The binder covers a patch of helix, strand and loop on a YCII-related domain-containing protein from Kribbella. It is a 76-residue minibinder that reaches this surface with its N-terminal loop and first two helices. All structures and binding effects here are computed, and however plausible they look, none has been measured.

Target: MGKYLVMIYDDEAKWAADDGSVMEQNHKNHQAFVEANGSAVRGGGQLDGSETATSIRSDGNGGYVVTDGVFAETKEVMGGYYIIEAADLDEALAIAKQVPSPMGGVEVRPLVNGG

Starting binder: QSRNPYSPSAAYLFRSYKRAFKRAKSKKQVRKVWRRMKRMFKATGNYDAFLENYDELKELFKEALEKFEDEEEEEE

This is the structural model for those sequences.
């Protein structure tokens, strides 16, 4: 058994264009996903938009540089996540394929030491 | 487990529906956004926040309708 991070990536321009109908269906689809896979889901969360991010980097001298925004600029940004437990990667991918991601997709990455 | 960990907060819903009001292209669409917004606040367990902020939300709704003042109101 191991734990896997499922990162949900979004093209935020597509979310900004939504009249609320995709968000409503996405909420229902996430509810259905959690109901179907509740024994495997260990955590999760929906993130706010990338404009709410704050990045912190070491300045090399024991201090920090704090900037508004995401750590790396990308076309699609992380919009949410789940932590799932699975016997192996094949099972983790089978579960992750069920995760709703209408404005992008998902990335699956194992946690070190089974999390 | 009684709660979906992947669920929007009241603040997220506020910002999302402010954008939806701004993008609406008719009185009919504005009213549809209002109905959908209320439904989502209920479905996500945020209806208390909707009620607590009702005056602000209603002002956004009225402002969005005012963009189409010269339109005849369509029957639904």

Each mutant is built on the best design so far, and its swaps, always in the binder, are kept only if it is predicted to bind better.

## Mutant 1

Problem: Binder Arg15 forms a salt bridge with target Asp48, and binder Ala43 grazes target His27 and Gln31. How does R15T/A43Y compare with the starting design?

Solution: It is predicted to underperform. The binder cannot be placed with confidence, so its new contacts are unknown. Losing the charge pair or adding a bulky ring could each be responsible.

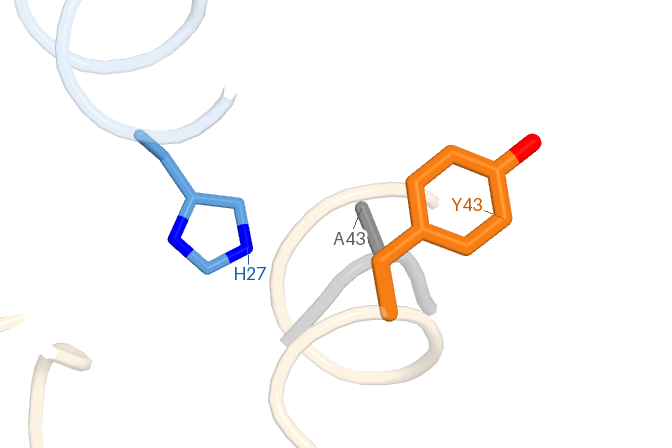
A43Y near target His27, with the old side chain gray, the new one orange and the target blue. Here and below, any dashes link polar atoms that lie close in one sampled model; only those that persist from model to model count as bonds in the text.

## Mutant 2

Problem: Binder Val33 lightly touches target Asp19, and binder Arg39 pairs with target Glu24. How would you describe the impact of V33T/R39M on binding?

Solution: Negative, by prediction, and again the binding mode is uncertain. Methionine cannot form a salt bridge, which is a plausible cost, but the threonine may contribute too.

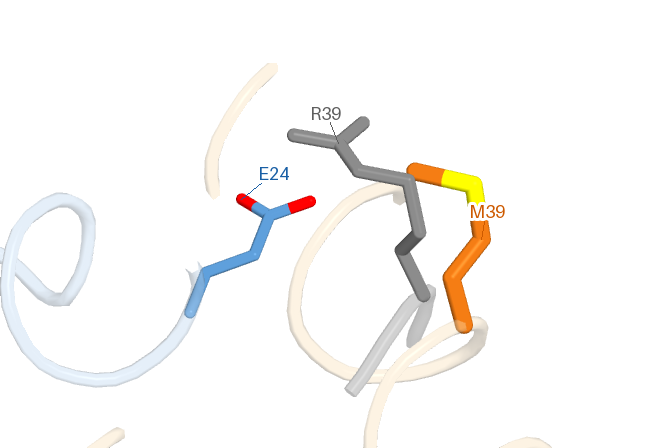
R39M beside target Glu24.

## Mutant 3

Problem: Binder Tyr12, in the first helix, packs against target Met23 and Asp48 and hydrogen-bonds to Gln46. Would Y12V make a stronger or weaker binder?

Solution: Neither; the prediction is comparable to before. Val12 only brushes target Asp48. Elsewhere, binder Arg19 gains contact with target Ala16, and binder Arg36 loses its salt bridge to target Asp19. The ring's contacts appear dispensable.

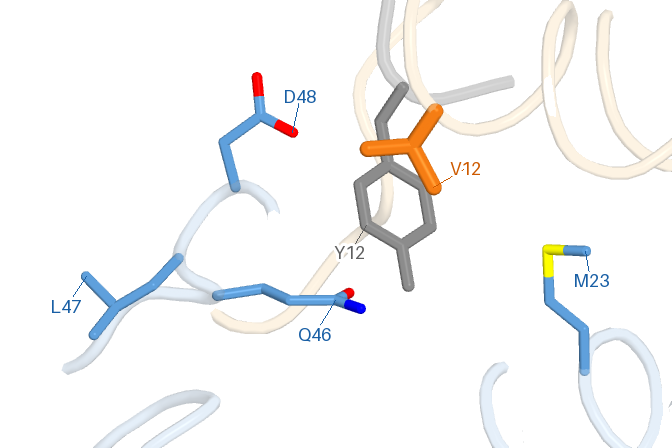
Y12V among target Met23, Gln46, Leu47 and Asp48.

## Mutant 4

Problem: Binder Pro5, in the N-terminal loop, rests on target Val34 and Gly44. With P5L, would binding suffer?

Solution: No, it is predicted to improve, and P5L is kept. Leu5 lies on target Gly43 and Gly44. Binder Tyr6 gains a hydrogen bond to the backbone of target Gly79, while binder Asn4 loosens from target Gln31. Glycines leave a strand's backbone exposed, and leucine may cover it better than proline while freeing the loop to settle.

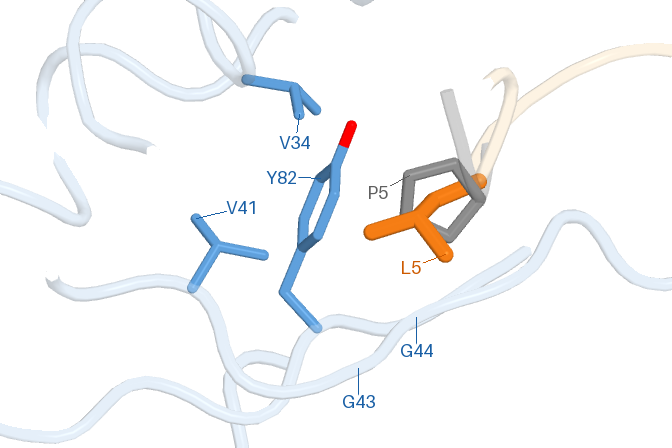
P5L near target Val34, Gly43, Gly44 and Tyr82.

## Mutant 5

Problem: Binder Tyr6 nestles among target Ile8, His30, Gly45, Gln46, Gly80 and Tyr82 and bonds to the Gly79 backbone. Binder Tyr12 and Leu13 both touch target Met23, and Tyr12 also meets Asp48. Would Y6I/Y12E/L13I be preferred over the best design so far?

Solution: No, it is predicted to bind far worse. Ile6 loses target Gly79 and Gly80, Glu12 trades packing for a hydrogen bond to target Gln46, and Ile13 has no lasting contact. New hydrogen bonds from the binder's loop and Tyr17 do not compensate. A less well filled pocket and reduced cover on target Met23 are both suspects.

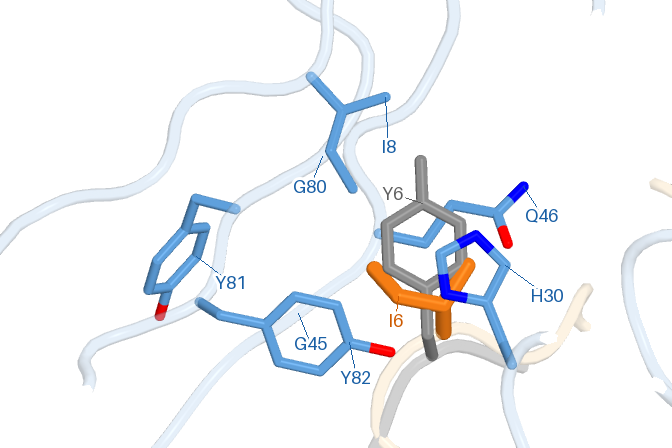
Y6I among target Ile8, His30, Gln46, Gly80 and Tyr82.

## Mutant 6

Problem: Binder Tyr12 packs on target Met23 and Asp48. Binder Arg23 bonds to the backbone of target Ala16 and leans on Ala17. Evaluate Y12F/R23M against the best design so far.

Solution: It is expected to underperform. Phe12 keeps only target Met23. The new methionine lies along target Ala17, Asp18 and Asp19 but cannot donate the hydrogen bond, and binder Arg36 loses its bonds to target Asp19. Since valine was tolerated at position 12, R23M is the likelier cause, though it is not tested alone.

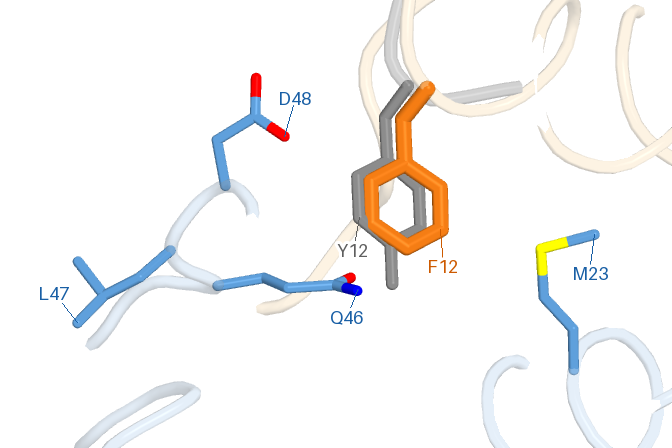
Y12F near target Met23, Gln46 and Asp48.

## Mutant 7

Problem: Binder Ala43, in the second helix, just reaches target His27. What impact would A43M have on binding?

Solution: A negligible one is predicted. Met43 stretches across target Glu24, His27 and Lys28, and the backbone of binder Tyr6 bonds to target Gln31. A greasy, flexible side chain may gain little on such a polar surface.

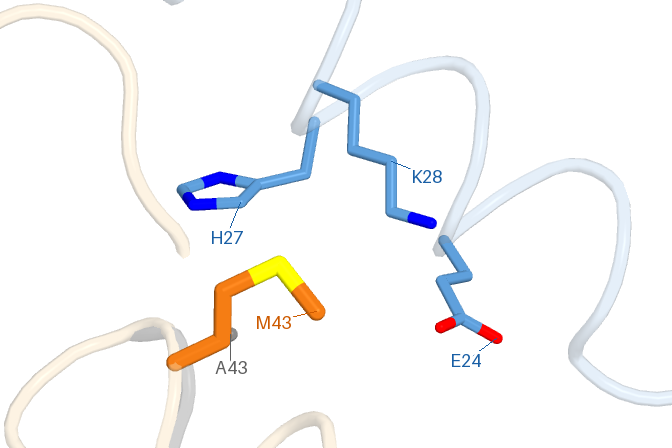
A43M against target Glu24, His27 and Lys28.

## Mutant 8

Problem: Binder Tyr12 sits against target Met23 and Asp48. Would you call Y12R stronger or weaker?

Solution: Weaker, as modelled. Arg12 skims target Trp15, Gln46 and Leu47 and forms no salt bridge with Asp48, while binder Arg23 slips off target Ala17. Valine also gave up packing without penalty, so the cost may lie in an unpaired charge near binder Arg15.

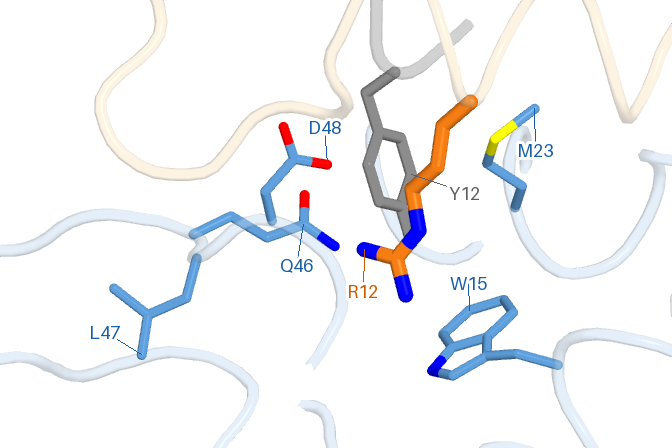
Y12R near target Trp15, Met23, Gln46, Leu47 and Asp48.

## Mutant 9

Problem: Binder Asn4 grazes target His27 and Gln31, binder Ser16 touches target Met23, and binder Val33 brushes target Asp19. Would N4L/S16F/V33I hurt binding?

Solution: No, predicted binding improves, and all three swaps are kept. Phe16 spreads over target Asp18, Gly20 and Met23, Ile33 packs on target Asp19, and Leu4 remains peripheral. Binder Ser7 gains a hydrogen bond to target His27, while binder Tyr12 leaves target Met23 and Tyr17 leaves target Gly20. The larger side chains plausibly fill gaps around the target's loop, but no swap can be credited individually.

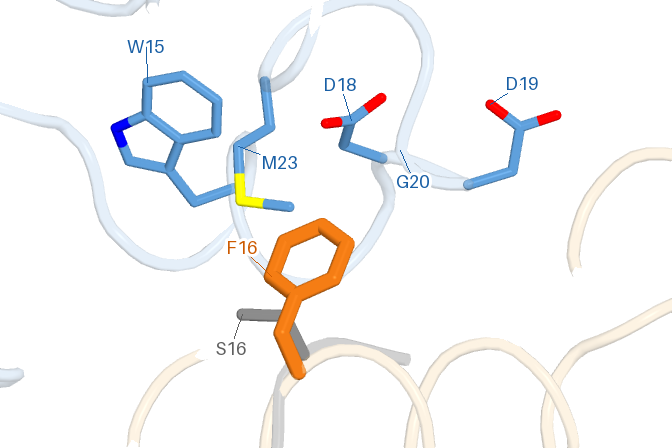
S16F near target Asp18, Asp19, Gly20 and Met23.

## Mutant 10

Problem: Binder Leu5 now covers target Val34, Gly43, Gly44 and Tyr82. Binder Tyr6 reaches target Gly80 in its pocket, and binder Arg15 pairs with target Asp48. Would L5V/Y6V/R15N be preferred for engaging the target?

Solution: No, its predicted binding is far worse. Val5 shifts from the strands to target His30, Gln31 and Val34. Val6 gains a backbone hydrogen bond to target Tyr82 but misses Gly80, and Asn15 loses touch with the target. Shorter side chains seem unable to span these sites, though their shares of the loss are unknown.

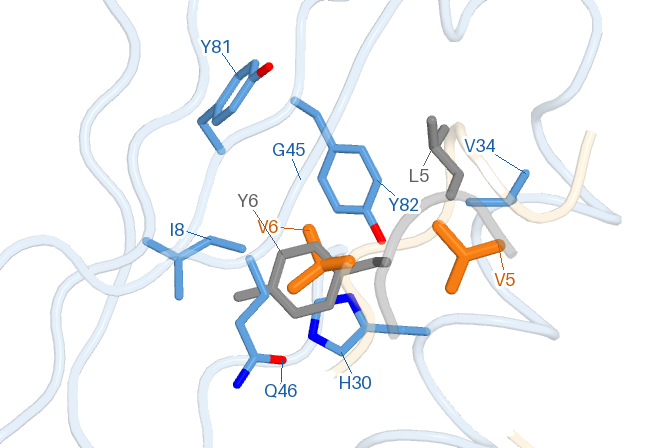
L5V/Y6V near target Ile8, His30, Val34, Gln46 and Tyr82.

## Mutant 11

Problem: Binder Leu4 lightly contacts target His27 and Gln31, and binder Leu5 packs on target Val34, Gly43, Gly44 and Tyr82. How does L4F/L5P compare with the best design so far?

Solution: It is predicted to fall short. Phe4 packs on target Gln31, Val34 and Glu35, and Pro5 touches the same residues as leucine, but binder Ser7 loses its bond to target His27. The result agrees with the earlier gain from P5L, so proline's rigidity may matter, though Phe4 could share the blame.

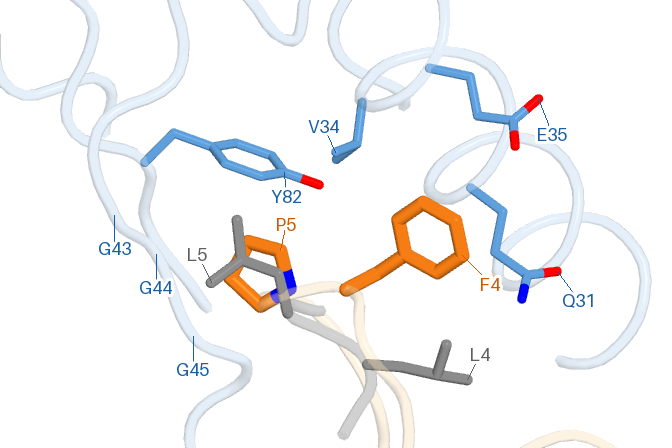
L4F/L5P near target Gln31, Val34, Glu35, Gly44 and Tyr82.

## Mutant 12

Problem: Binder Leu4 skims target His27 and Gln31, and binder Arg19 rests on target Ala16. How would you describe the impact of L4M/R19H?

Solution: Negligible, according to the prediction. Met4 is as loosely engaged as leucine. His19 keeps the packing on target Ala16 and bonds to its backbone, which suggests that histidine can stand in for arginine here.

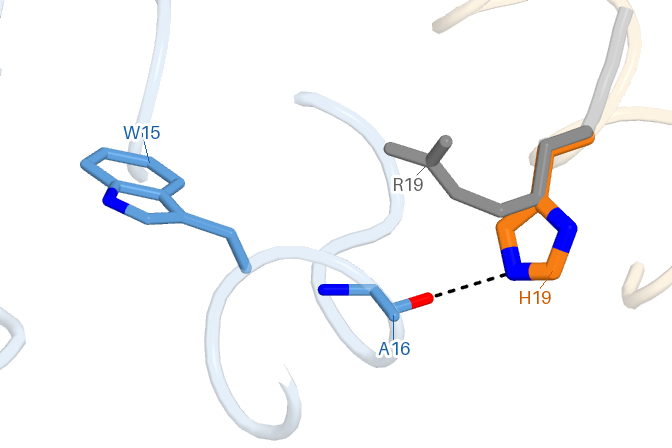
R19H beside target Trp15 and Ala16.

## Mutant 13

Problem: Binder Ser7 hydrogen-bonds to target His27, and binder Arg39 forms a salt bridge with target Glu24. Is S7T/R39S a stronger or weaker binder?

Solution: Weaker, by prediction. Thr7 preserves the hydrogen bond, but Ser39 scarcely reaches target Glu24, and binder Arg36 also loses hold of it. Leaving that carboxylate unpaired is the likely cost, consistent with the mutant containing R39M.

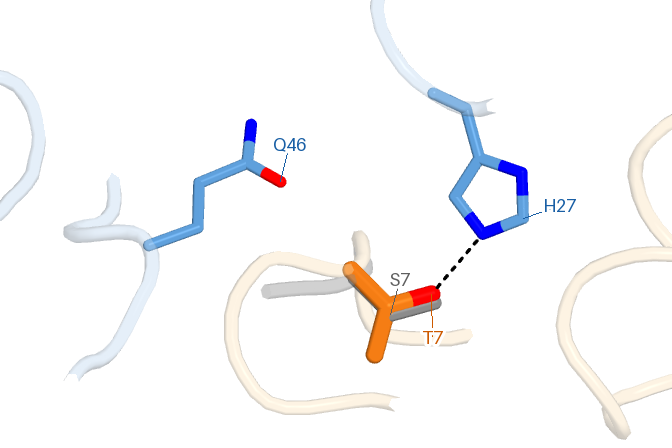
S7T near target His27 and Gln46.

## Mutant 14

Problem: Binder Ala43 still only grazes target His27. With Leu4, Phe16 and Ile33 now in the binder, would A43M make binding suffer?

Solution: No, it is expected to hold steady. Met43 again covers target Glu24, His27 and Lys28. Binder Arg39 adds packing on target Glu24, while binder Ser7 loses its bond to target His27, so small gains and losses may cancel.

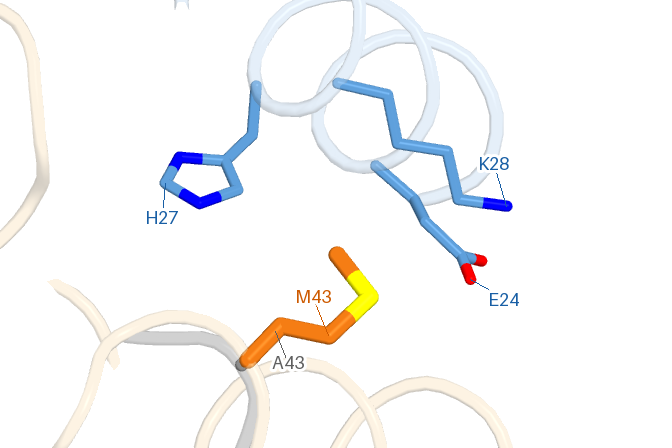
A43M alongside target Glu24, His27 and Lys28.

## Mutant 15

Problem: Binder Gln29 hydrogen-bonds to target Asp19, while binder Phe41, in the same helix, has no lasting target contact. Would Q29H/F41Y be preferred over the best design so far?

Solution: Yes, it is predicted to bind better, and both swaps are kept. His29 retains the hydrogen bond and also packs on target Asp19, and binder Tyr17 returns to target Gly20. A ring that both bonds and packs may suit this aspartate. Tyr41 stays off the target, so contacts cannot explain any part it plays.

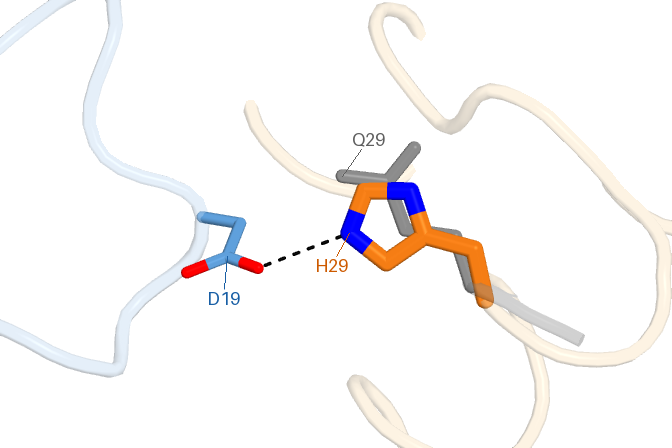
Q29H beside target Asp19.

## Mutant 16

Problem: Binder Ala43 remains in slight contact with target His27. Evaluate A43M now that the binder carries His29 and Tyr41.

Solution: It is predicted to match the best design so far. Met43 lies on target Glu24, His27 and Lys28. Binder Arg3 picks up target Val34 and the Gly38 backbone, while binder Arg23 leaves target Ala17. The added contact again seems worth little.

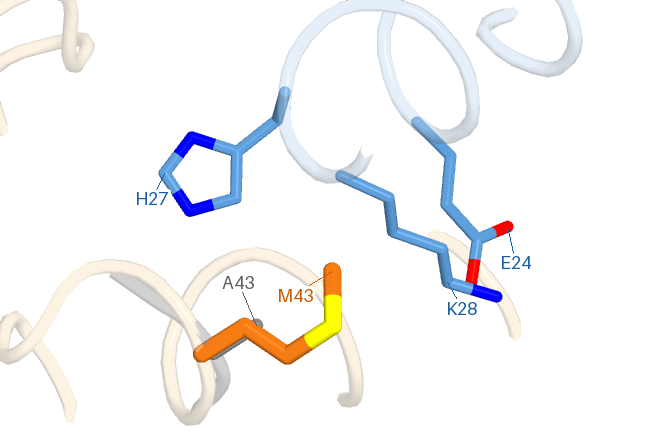
A43M next to target Glu24, His27 and Lys28.

## Mutant 17

Problem: Binder Arg36 packs on target Gly20, Ser21 and Glu24, and forms a salt bridge with that glutamate. Binder Glu76, at the C-terminus, has no stable target contact. What is the impact of R36I/E76D?

Solution: Negligible, as computed. Ile36 keeps the packing without the charge, and Asp76 stays away from the target. Binder Tyr6 gains contacts with target Gln31, Gly45 and Gly79. Bulk may be enough at position 36 while binder Arg39 remains to pair with target Glu24.

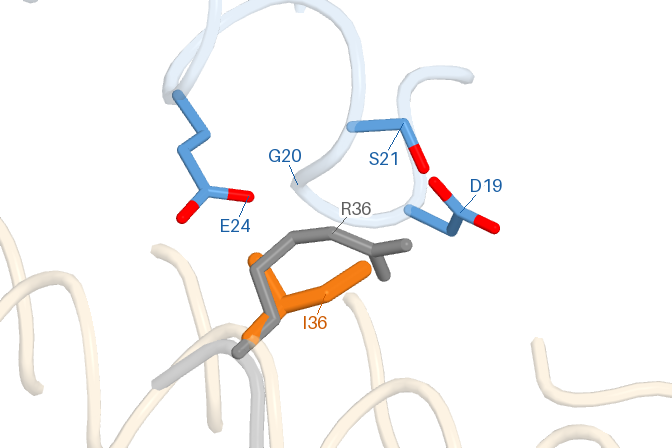
R36I near target Asp19, Gly20, Ser21 and Glu24.

## Mutant 18

Problem: Binder Tyr6 packs on target Ile8, His30, Gln46 and Gly80. Binder Phe16 covers target Asp18, Gly20 and Met23, and binder Arg19 packs and hydrogen-bonds at target Ala16. Would Y6F/F16V/R19K be stronger or weaker?

Solution: Far weaker, the prediction says. Phe6 still occupies the pocket, even adding target Gly45 and Tyr82, but binder Leu5 loses target Gly44 and Tyr82. Val16 keeps only target Met23, and Lys19 disengages. Reduced cover of the target's loop and the missing tyrosine hydroxyl are both plausible causes.

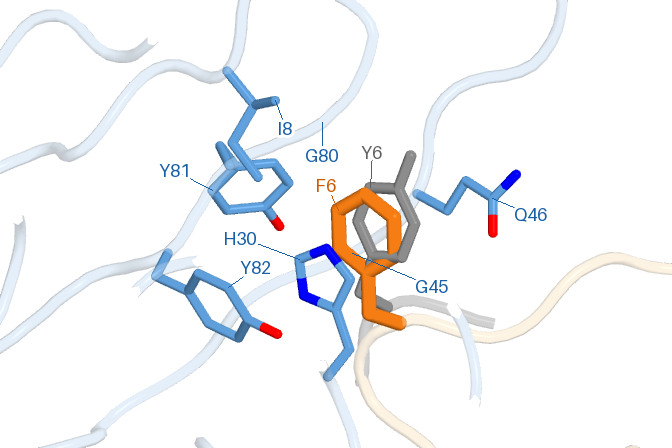
Y6F among target Ile8, His30, Gln46, Gly80 and Tyr82.

## Mutant 19

Problem: Binder Ala43 brushes target His27, and binder Phe61, in the third helix, has no lasting target contact. Would A43M/F61L harm binding?

Solution: No, predicted binding stays level. Met43 lies across target Glu24, His27 and Lys28, Leu61 stays off the target, and binder Arg19 loses its bond to the backbone of target Ala16. Methionine on this polar patch appears tolerated but unrewarded.

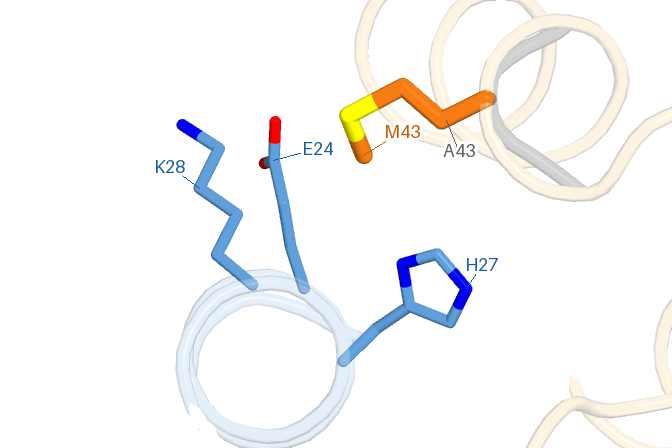
A43M facing target Glu24, His27 and Lys28.

## What this target wants

The best design overall is mutant 15, which carries N4L/P5L/S16F/Q29H/V33I/F41Y. It is predicted to bind far better than the starting design, with a confidently modelled interface.

Final binder: QSRLLYSPSAAYLFRFYKRAFKRAKSKKHVRKIWRRMKRMYKATGNYDAFLENYDELKELFKEALEKFEDEEEEEE

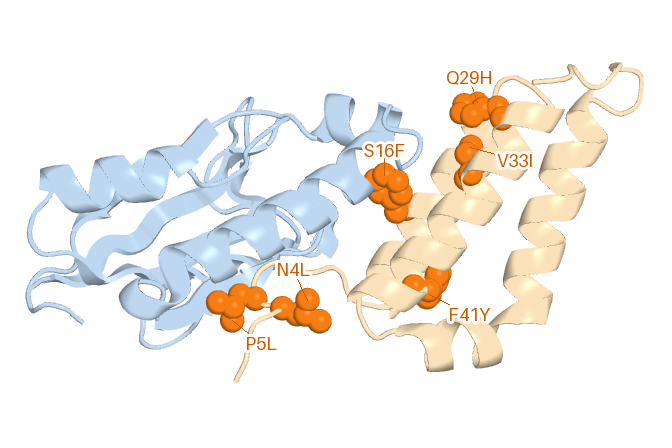
The final complex, with the target pale blue, the binder pale orange and the side chains that differ from the start as orange spheres.

In the binder's loop, the predictions favor leucine over proline at position 5, lying on target Val34, Gly43, Gly44 and Tyr82. They also favor Tyr6 in the pocket lined by target Ile8, His30, Gln46 and Gly80. Every mutant that replaces this tyrosine is predicted to be far worse, although each carries other swaps.

From target Ala16 to Met23, the favored designs offer close packing with well-placed hydrogen bond donors. The binder supplies a large ring in Phe16, nonpolar cover from Leu13, Tyr17 and Ile33, His29 against target Asp19, and Arg19 and Arg23 at the backbone of target Ala16. Binder Arg15 and Arg39 pair with target Asp48 and Glu24, and binder Met40 and Thr44 rest on target His27. This evidence comes from combined swaps or from contacts alone.

The predictions argue against shrinking binder positions 5, 6 and 16, removing the arginines at 15, 23 and 39, or placing arginine at 12. They tolerate Met4, Val12, His19, Ile36 and Met43 in the binder, but reward none of them, even where the swap adds contact.